# Editing a nanobody against a rotifer kinesin light chain

The target is a kinesin light chain from bdelloid rotifers (Bdelloidea), possibly just one domain of the protein. The binding site lies almost entirely on helices, whose surfaces mix hydrophobic side chains with serines and charged residues.

Target sequence: MSGEDKDEAEGVVCRSIINYEKALTVQKEQLPSDHPDIARTLFNMGHCYVALTNYDQGLKLMTEALEICRKSLPSNHSDLALTYSSLGSLYVILKQNELALEYFVKASEIHYAAGKPDKRDLWITETSIRRTFS

The binder is a 119-residue nanobody, a single antibody domain with three binding loops called CDR1, CDR2 and CDR3.

Starting sequence: EVQLLESGGGLVQPGGSLRLSCAASGRTGLTPYLAWFRQAPGKERELVSEIDVNDSTDYADSVKGRFTISRDNSKNTLYLQMNSLKPEDTAVYYCNAAVYEDFRIKDYWGQGTLVTVSS

Predicted structure:
């Protein structure tokens, strides 16, 4: 991939972040501060920053999304499990395997408490647990 | 939205080598699962190789020892090095990425690149 191709790909991600920022502004004006839709926007923005290798900002936004989900969603909600799982994956990238494992285990516990977890989400979470112990 | 673009396919003689690339663009974020699949004419799409967030890899028995999956996160690119190619490896090869989006894991697929192994 040439330098020009990489620059174009980063431009697309930056435009996505701009769109999420616009959405977040409207959401904060119209919704309670702990509304799950705000958490969803933060979650998606966080992943965009990870795509730009800005792991600090990604972690900050995804952690904020997690805190909103913990306050606003039932303790067995699949969105909460996915938030934990995605943060676990980020901690693997950051070489913080103990934290990654804690987050994956929490995601797994939530999936089992839900009683009908998404099979692919559960598979990815449990595979990550096994391979993080490697 | 994630877009995946495969390249590197072509015509090669038995015993030859090819290197496939899959460039990811758009909102690519965390990808807990990346994979190569293939589909031969008249057959169902089958898993060839996969790589997870830990860089742990796995391979279909039919390609083990001949194919190597790898990735370069700085380029958002997934690779498949294919050595000792056989006529039975002839297929359209697809890149697959699982991406965290909207509190879900969404699967994205490339359009495919054709690999033909023929003398």
């Amino acid at each position: 991939m040439s330098g020009e191709d990489k620059d174009e790909a980063e431009g697309v991600v930056c435009r996505s972040i701009i769109n999420y920022e616009k959405a977040l502004t409207v959401q904060k004006e119209q919704l309670p501060s702990d509304h799950p839709d705000i958490a969803r926007t933060l979650f998606n923005m966080g992943h965009c920053y990870v795509a730009l290798t800005n792991y600090d900002q990604g972690l900050k936004l995804m952690t904020e999304a997690l805190e909103i989900c913990r306050k606003s969603l039932p303790s067995n909600h699949s969105d909460l499990a996915l938030t934990y799982s995605s943060l676990g994956s980020l901690y693997v990238i950051l070489k913080q395997n103990e934290l990654a494992l804690e987050y994956f285990v929490k995601a797994s516990e939530i999936h089992y408490a839900a009683g009908k977890p998404d099979k692919r989400d559960l598979w990815i979470t449990e595979t990550s647990i096994r391979r993080t112990f490697s | 939205e994630v877009q995946l673009l495969e390249s590197g396919g072509g015509l090669v003689q038995p015993g030859g080598s090819l290197r496939l690339s899959c460039a990811a663009s758009g909102r690519t974020g965390l990808t807990p699962y990346l994979a190569w699949f293939r589909q031969a004419p008249g057959k169902e799409r089958e898993l060839v190789s996969e790589i997870d967030v830990n860089d742990s890899t796995d391979y279909a028995d039919s390609v083990k020892g001949r194919f190597t999956i790898s990735r370069d996160n700085s380029k958002n690119t997934l690779y498949l090095q294919m050595n000792s190619l056989k006529p039975e490896d002839t297929a359209v090869y697809y890149c697959n990425a699982a991406v965290y989006e909207d509190f879900r894991i969404k699967d994205y697929w490339g359009q495919g690149t054709l690999v033909t192994v023929s003398s």

Residues are numbered sequentially along each chain, without an antibody numbering scheme. Every structure, gain, loss and tie described here is computed rather than measured. Each step edits the parent sequence, meaning the best design so far, and its edits carry forward only if the variant scores above that parent.

Step 1. Thr28Val replaces a CDR1 threonine that only grazes the target's Ala51. The variant scores about level with the parent sequence, so threonine stays. Valine makes no lasting contact with the target, and trading a hydroxyl for a methyl probably matters little at the rim of the interface.

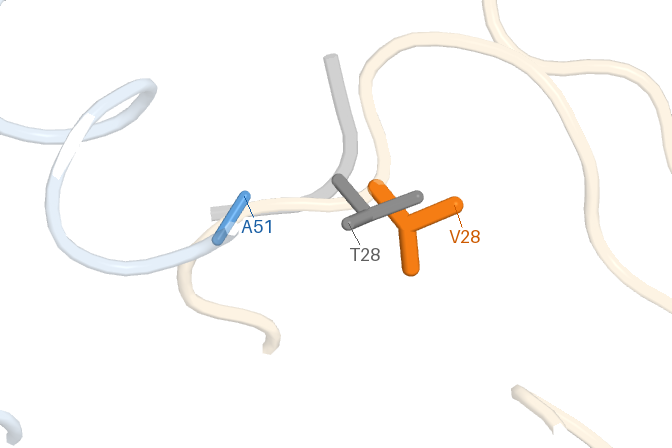
Thr28Val beside the target's Ala51, with the old side chain in gray, the new one in orange and the target in blue. Dashes in these pictures mark polar contacts in a single prediction; the text counts only contacts that most of the models share.

Step 2. Leu30Ala, Val53Leu and Asp107Glu change all three loops. Leu30 rests against the target's His47, Val50, Ser86, Ser89, Leu90 and Ile93, Val53 meets target Ser89 and Val92, and Asp107 forms a salt bridge with target Arg120. Predicted binding is weaker. The nanobody shifts, and its Ala30 and Leu53 only skim the surface, though Glu107 keeps the salt bridge. Losing the well-packed leucine is a plausible cause, but the three effects cannot be separated.

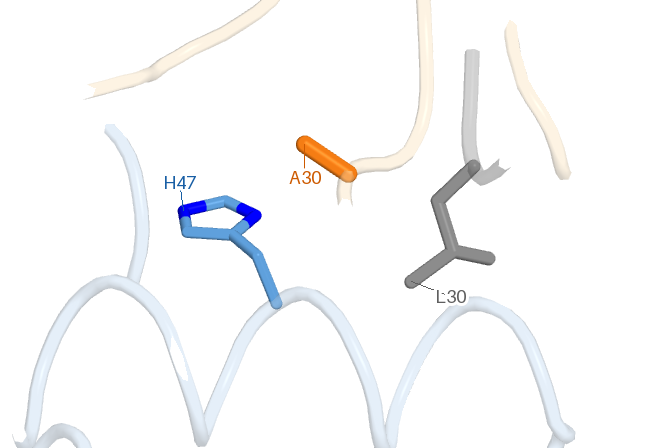
Leu30Ala near the target's His47, with the old binder overlaid on the new pose.

Step 3. Ile105Leu alters a CDR3 residue lying against the target's Leu82, Asp121 and Ile124. Predicted binding is essentially unchanged, and the edit is not kept. Leucine trades target Leu82 for Arg120, while the hydrogen bonds of the binder's Tyr100 rearrange. This spot seems to accept either shape of a medium-sized hydrophobic side chain.

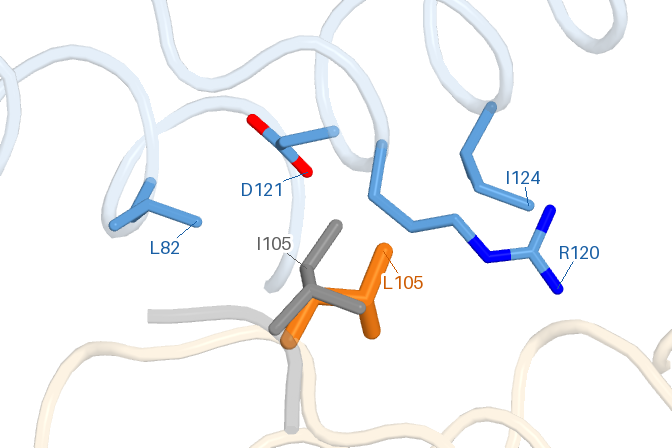
Ile105Leu among the target's Leu82, Arg120, Asp121 and Ile124.

Step 4. Tyr33Phe removes the hydroxyl from a CDR1 ring that touches the target's Arg120 and Trp123. The variant scores above the parent sequence and takes its place. The ring now lies against target Trp123, Ile124 and Thr127, and the binder's Glu50 also reaches that tryptophan. With no hydroxyl needing water or a hydrogen-bond partner, the ring may settle more easily onto this largely nonpolar patch.

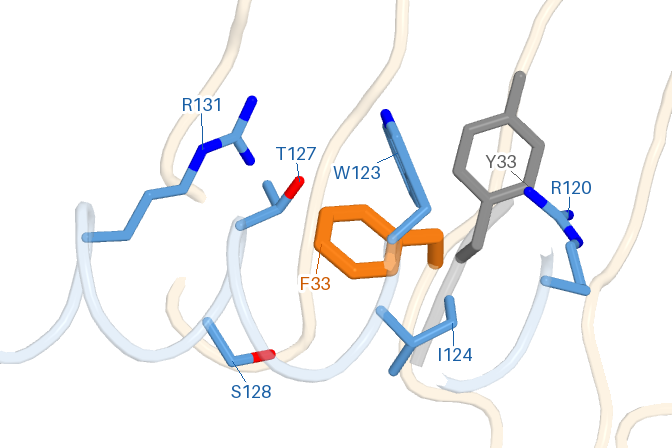
Tyr33Phe with target residues including Arg120, Trp123, Ile124 and Thr127.

Step 5. Leu30His replaces the CDR1 leucine that now contacts the target's His47, Val50, Ser89, Leu90 and Ile93. It scores below the parent sequence. Histidine hydrogen-bonds to target His47 and Ser89 but loses Ile93, and the binder's Tyr100 gives up its own bond to that serine. The polar contacts apparently do not make up for leucine's hydrophobic fit.

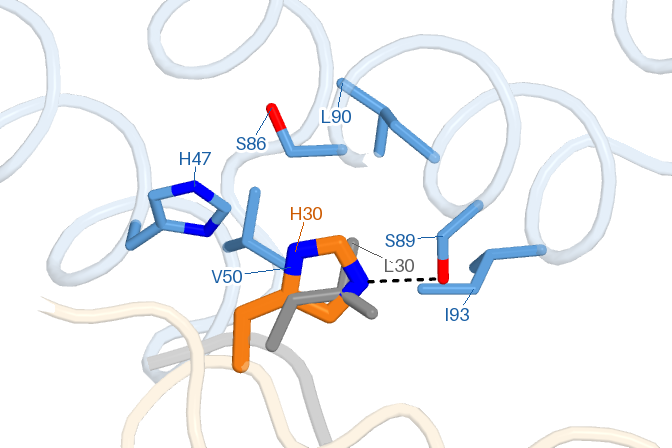
Leu30His amid the target's His47, Val50, Ser86, Ser89, Leu90 and Ile93.

Step 6. Phe33Ala, Val53Tyr and Tyr100Leu come together. Phe33 covers the patch around target Trp123, and Val53 touches target Val92 and Ile93. Tyr100, in CDR3, sits among the target's His47, Leu82, Ser85, Ser86 and Ser89, hydrogen-bonding to Ser85 and Ser89. The variant scores far below the parent sequence. No reliable bound arrangement emerges, so there are no new contacts to read. Removing two rings while adding bulk elsewhere could spoil the fit in several ways.

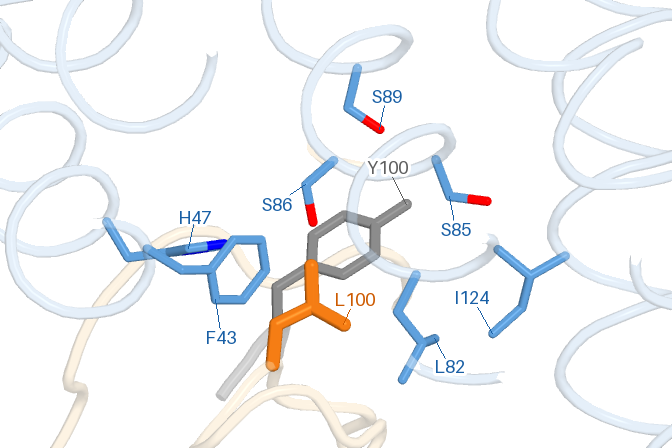
Tyr100Leu with target residues including His47, Leu82, Ser85 and Ser89.

Step 7. Tyr100Gln changes only that tyrosine, with its contacts to target His47, Leu82 and the serines. Predicted binding is much weaker, and the nanobody cannot be placed with confidence. Glutamine can form hydrogen bonds too, so the result suggests that polar groups cannot stand in for a broad, rigid ring here.

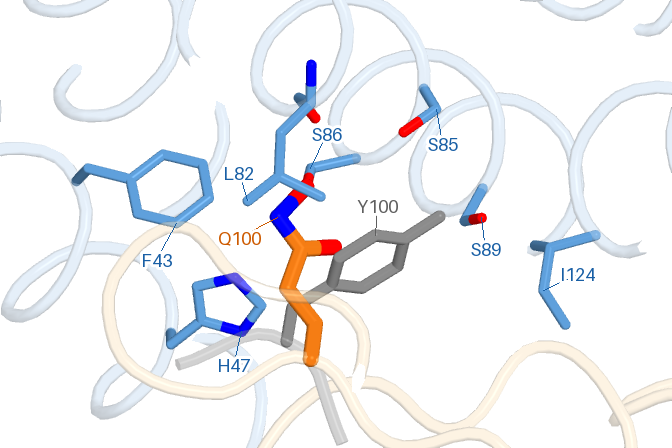
Tyr100Gln with target residues including Phe43, His47, Ser85 and Ser86.

Step 8. Phe33Trp, Ser56Gly and Phe103Leu are combined. Phe33 lies on target Trp123, Ile124 and Thr127, and the backbone of Ser56 hydrogen-bonds to target Arg131. Phe103, in CDR3, occupies a pocket formed by the target's Ala39, Arg40, Phe43, Cys69 and Asp79. The combination scores below the parent sequence. Trp33 adds contact with target Arg131, Gly56 keeps the backbone bond, and Leu103 no longer reaches target Ala39. An underfilled pocket is one possible explanation, though the other edits may contribute.

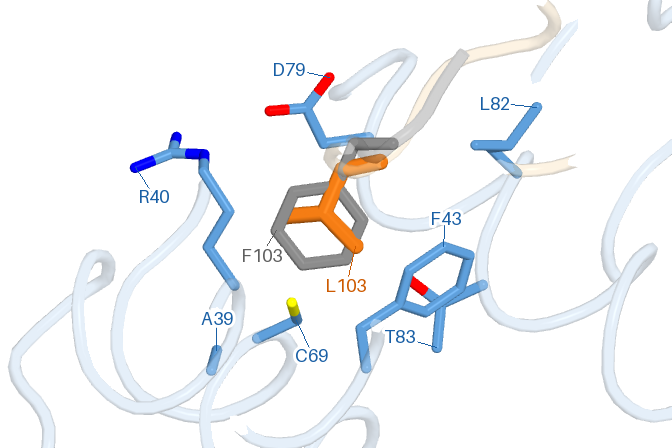
Phe103Leu with target residues including Ala39, Arg40, Phe43, Cys69 and Asp79.

Step 9. Asp52Tyr replaces a CDR2 aspartate that forms a salt bridge with the target's Arg131. Predicted binding is stronger, and this variant becomes the parent sequence. Tyrosine presses against target Val92, Ser128 and Arg131 and hydrogen-bonds to Ser128. A salt bridge often yields little because both charges must shed water, so a ring covering more surface may be the better trade.

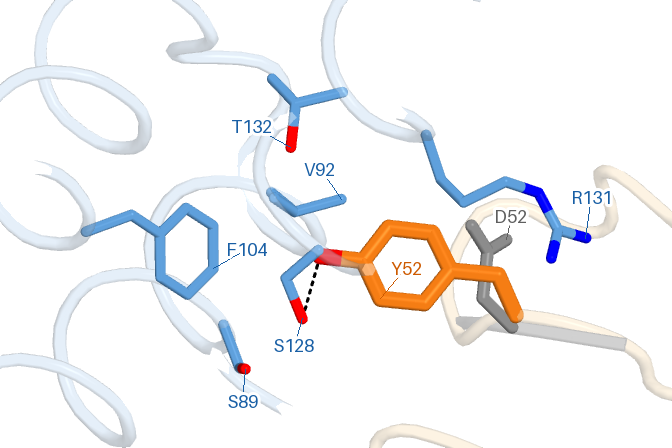
Asp52Tyr with target residues including Val92, Phe104, Ser128 and Arg131.

Step 10. Phe103Arg swaps out the ring held by the target's Ala39, Arg40, Phe43, Cys69 and Asp79. This scores far below the parent sequence, leaving no trustworthy model of the complex. Although target Asp79 offers an opposite charge, the pocket probably cannot repay the cost of burying an arginine, especially near the target's own Arg40.

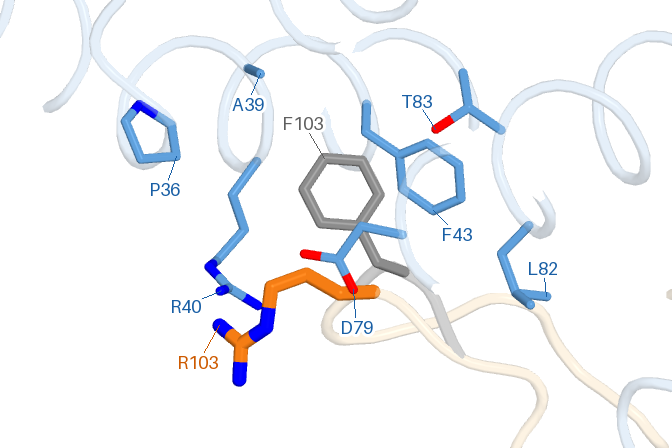
Phe103Arg overlaid on the earlier design's pose, near the target's Arg40, Phe43 and Asp79.

Step 11. Pro32Leu edits a CDR1 proline in only faint contact with the target's Ser89 and Ile124. Predicted binding is far weaker, and the nanobody's position becomes uncertain. Such sparse contacts do not explain the loss. Proline restricts the backbone, so it may shape the loop that presents the binder's Leu30 and Phe33, or leucine may simply lack room.

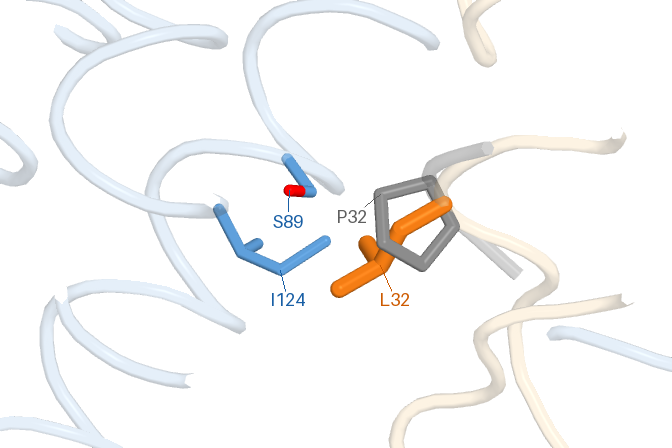
Pro32Leu overlaid on the earlier design's pose, beside the target's Ser89 and Ile124.

Step 12. Tyr52Phe, Ser56Lys and Arg104Ser arrive as a set. Tyr52 touches target Val92 and Arg131 and hydrogen-bonds to Ser128, Ser56 hydrogen-bonds to target Arg131, and the binder's Arg104 pairs with target Asp118. The variant scores above the parent sequence, so all three edits carry forward. Phe52 loses the hydrogen bond but gains the target's Phe104, Lys56 lies along target Arg131, and Ser104 just brushes target Leu82. Better nonpolar packing by Phe52 is a reasonable guess, but no edit can be credited alone.

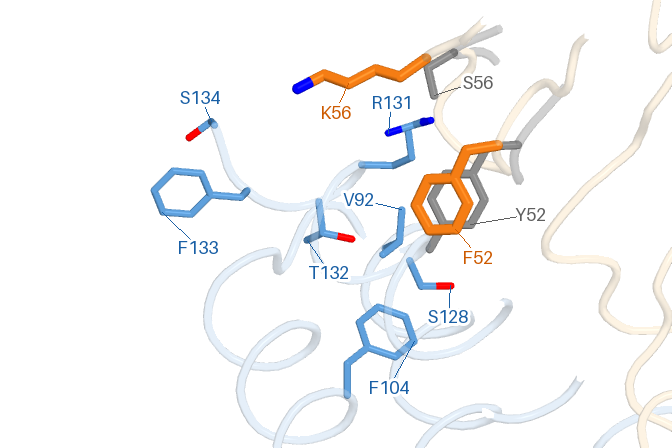
Tyr52Phe and Ser56Lys with target residues including Val92, Phe104, Ser128 and Arg131.

Step 13. Asn54Asp, Ala98Ile and Ile105Pro span CDR2 and CDR3. Asn54 touches target Val92 and hydrogen-bonds to the backbone of target Arg131, Ala98 grazes target Arg120 and Ile124, and Ile105 rests on target Leu82 and Ile124. Predicted binding is much weaker. Asp54 lacks the hydrogen bond, and the binder's Tyr100 loses its bond to the backbone of target Ser85, though Ile98 and Pro105 both sit against the target. The new charge, crowding or a strained CDR3 could each be responsible.

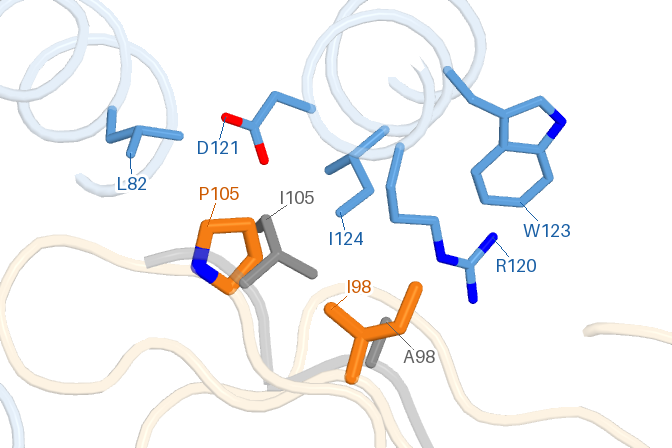
Ile105Pro and Ala98Ile near the target's Leu82, Arg120, Asp121, Trp123 and Ile124.

Step 14. Tyr100Pro replaces the ring that now touches the target's His47, Ser85 and Ser86 and hydrogen-bonds to Ser85. The variant scores far below the parent sequence. Proline makes only a backbone hydrogen bond to target His47, and the binder's Phe52 parts from target Phe104. The likely cost is the lost ring, perhaps compounded by a bend in the loop.

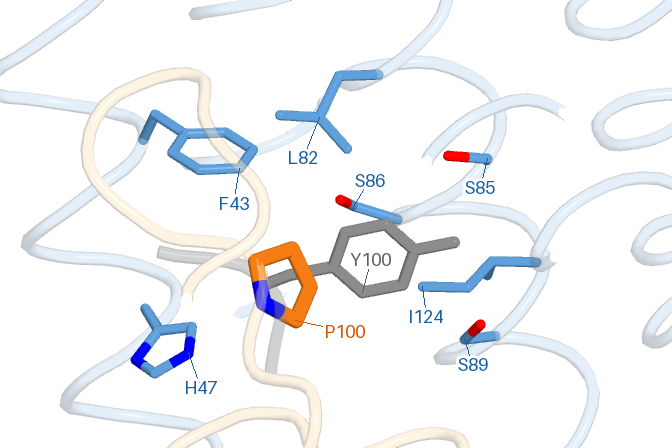
Tyr100Pro with target residues including His47, Ser85 and Ser86.

Step 15. Thr28Ala, Lys56Asn and Tyr100Phe are made together. Thr28 skims target Ala51, Lys56 lies along target Arg131, and Tyr100 meets target His47, Ser85 and Ser86. The result is roughly a tie, and the parent sequence stands. Ala28 stays peripheral, while Asn56 hydrogen-bonds to the backbone of target Arg131. Phe100 loses the bonds to target Ser85 but nestles against the target's Leu82, Ser85 and Ser86. The ring appears to matter more than its hydroxyl, unless the other edits mask a loss.

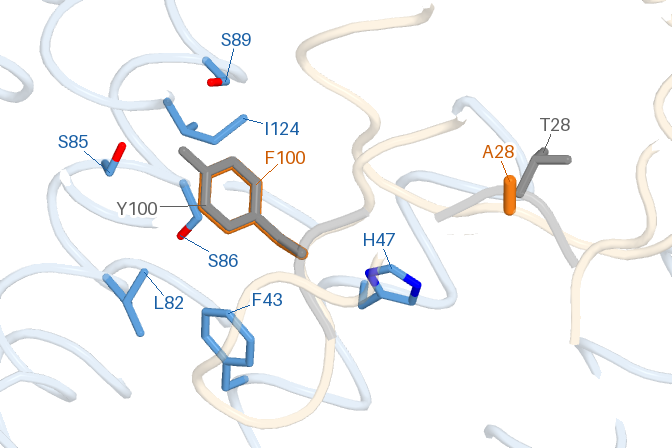
Tyr100Phe and Thr28Ala, with target residues including His47, Leu82, Ser85 and Ser86.

Step 16. Phe103Tyr adds a hydroxyl to the ring enclosed by the target's Ala39, Arg40, Phe43, Cys69 and Asp79. Predicted binding is far weaker. The nanobody moves, and its Tyr103 finds no stable contact. The pocket seems to lack either the room or a well-placed partner for a polar group at the tip of the ring.

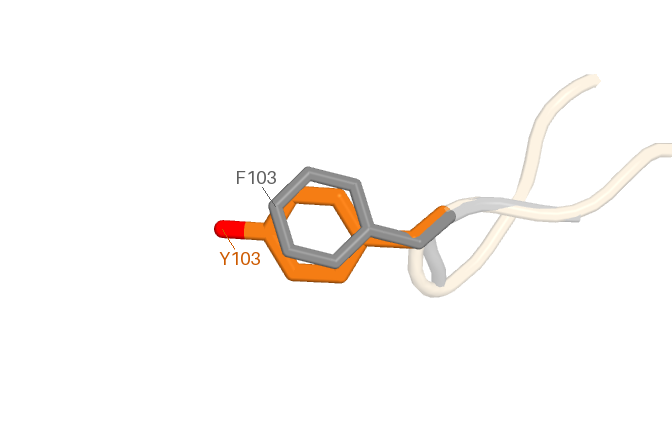
Phe103Tyr with the old binder overlaid on the new pose and no target residue near enough to draw.

Step 17. Arg27His, Asn96Gly and Phe103Trp alter CDR1 and CDR3. Arg27 lightly touches target Val13 and Cys48, Asn96 hydrogen-bonds to target Arg120, and Phe103 fills the pocket beside target Phe43. The set scores far below the parent sequence. His27 remains at the margin and Gly96 loses the hydrogen bond, while Trp103 keeps the pocket contacts and adds a hydrogen bond to target Thr83. The contacts alone hardly explain so large a drop. Glycine may loosen the base of CDR3, or tryptophan may fit only with strain.

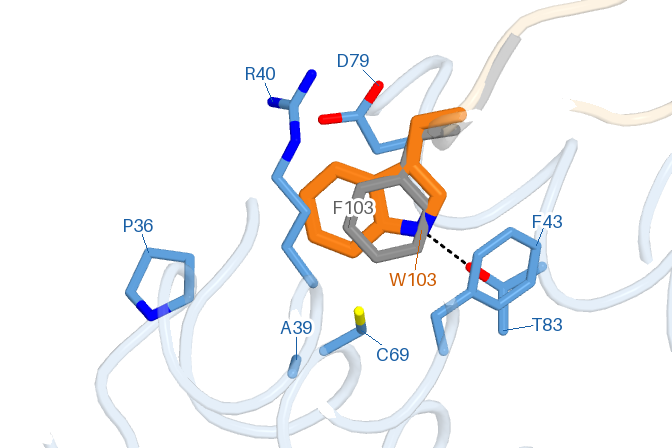
Phe103Trp with target residues including Arg40, Phe43, Cys69, Asp79 and Thr83.

The best design is the one from step 12, which scores far above the starting nanobody. Relative to the start, it carries Tyr33Phe, Asp52Phe, Ser56Lys and Arg104Ser.

Final sequence: EVQLLESGGGLVQPGGSLRLSCAASGRTGLTPFLAWFRQAPGKERELVSEIFVNDKTDYADSVKGRFTISRDNSKNTLYLQMNSLKPEDTAVYYCNAAVYEDFSIKDYWGQGTLVTVSS

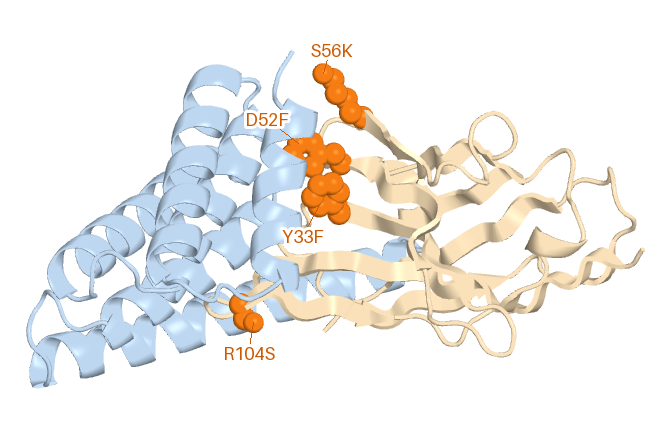
The final complex, with the target in pale blue, the binder in pale orange and the side chains that differ from the start as orange spheres.

For this target, the predictions favor a binder built around well-fitted aromatic rings. In CDR3, position 103 does best as phenylalanine in the pocket beside target Phe43. Position 100 appears to need a ring against target Ser85 and Ser86, with tyrosine or probably phenylalanine serving. Position 33 prefers phenylalanine to tyrosine on target Trp123, Ile124 and Thr127, and position 52 prefers a ring to aspartate between target Val92 and Arg131.

Around those rings, the favored design keeps leucine at 30, proline at 32, valine at 53 and a medium hydrophobic residue at 105, where isoleucine and leucine do about equally well. It also pairs acids with the target's arginines: binder Glu50 and Asp58 with Arg131, binder Asp102 with Arg40, and binder Asp107 with Arg120, although no step isolates the value of these pairs.

The predictions argue against putting a charge or hydroxyl at binder position 103, removing the ring at 100, or making position 30 polar. They also counsel care with the binder's Pro32, which appears important despite hardly touching the target.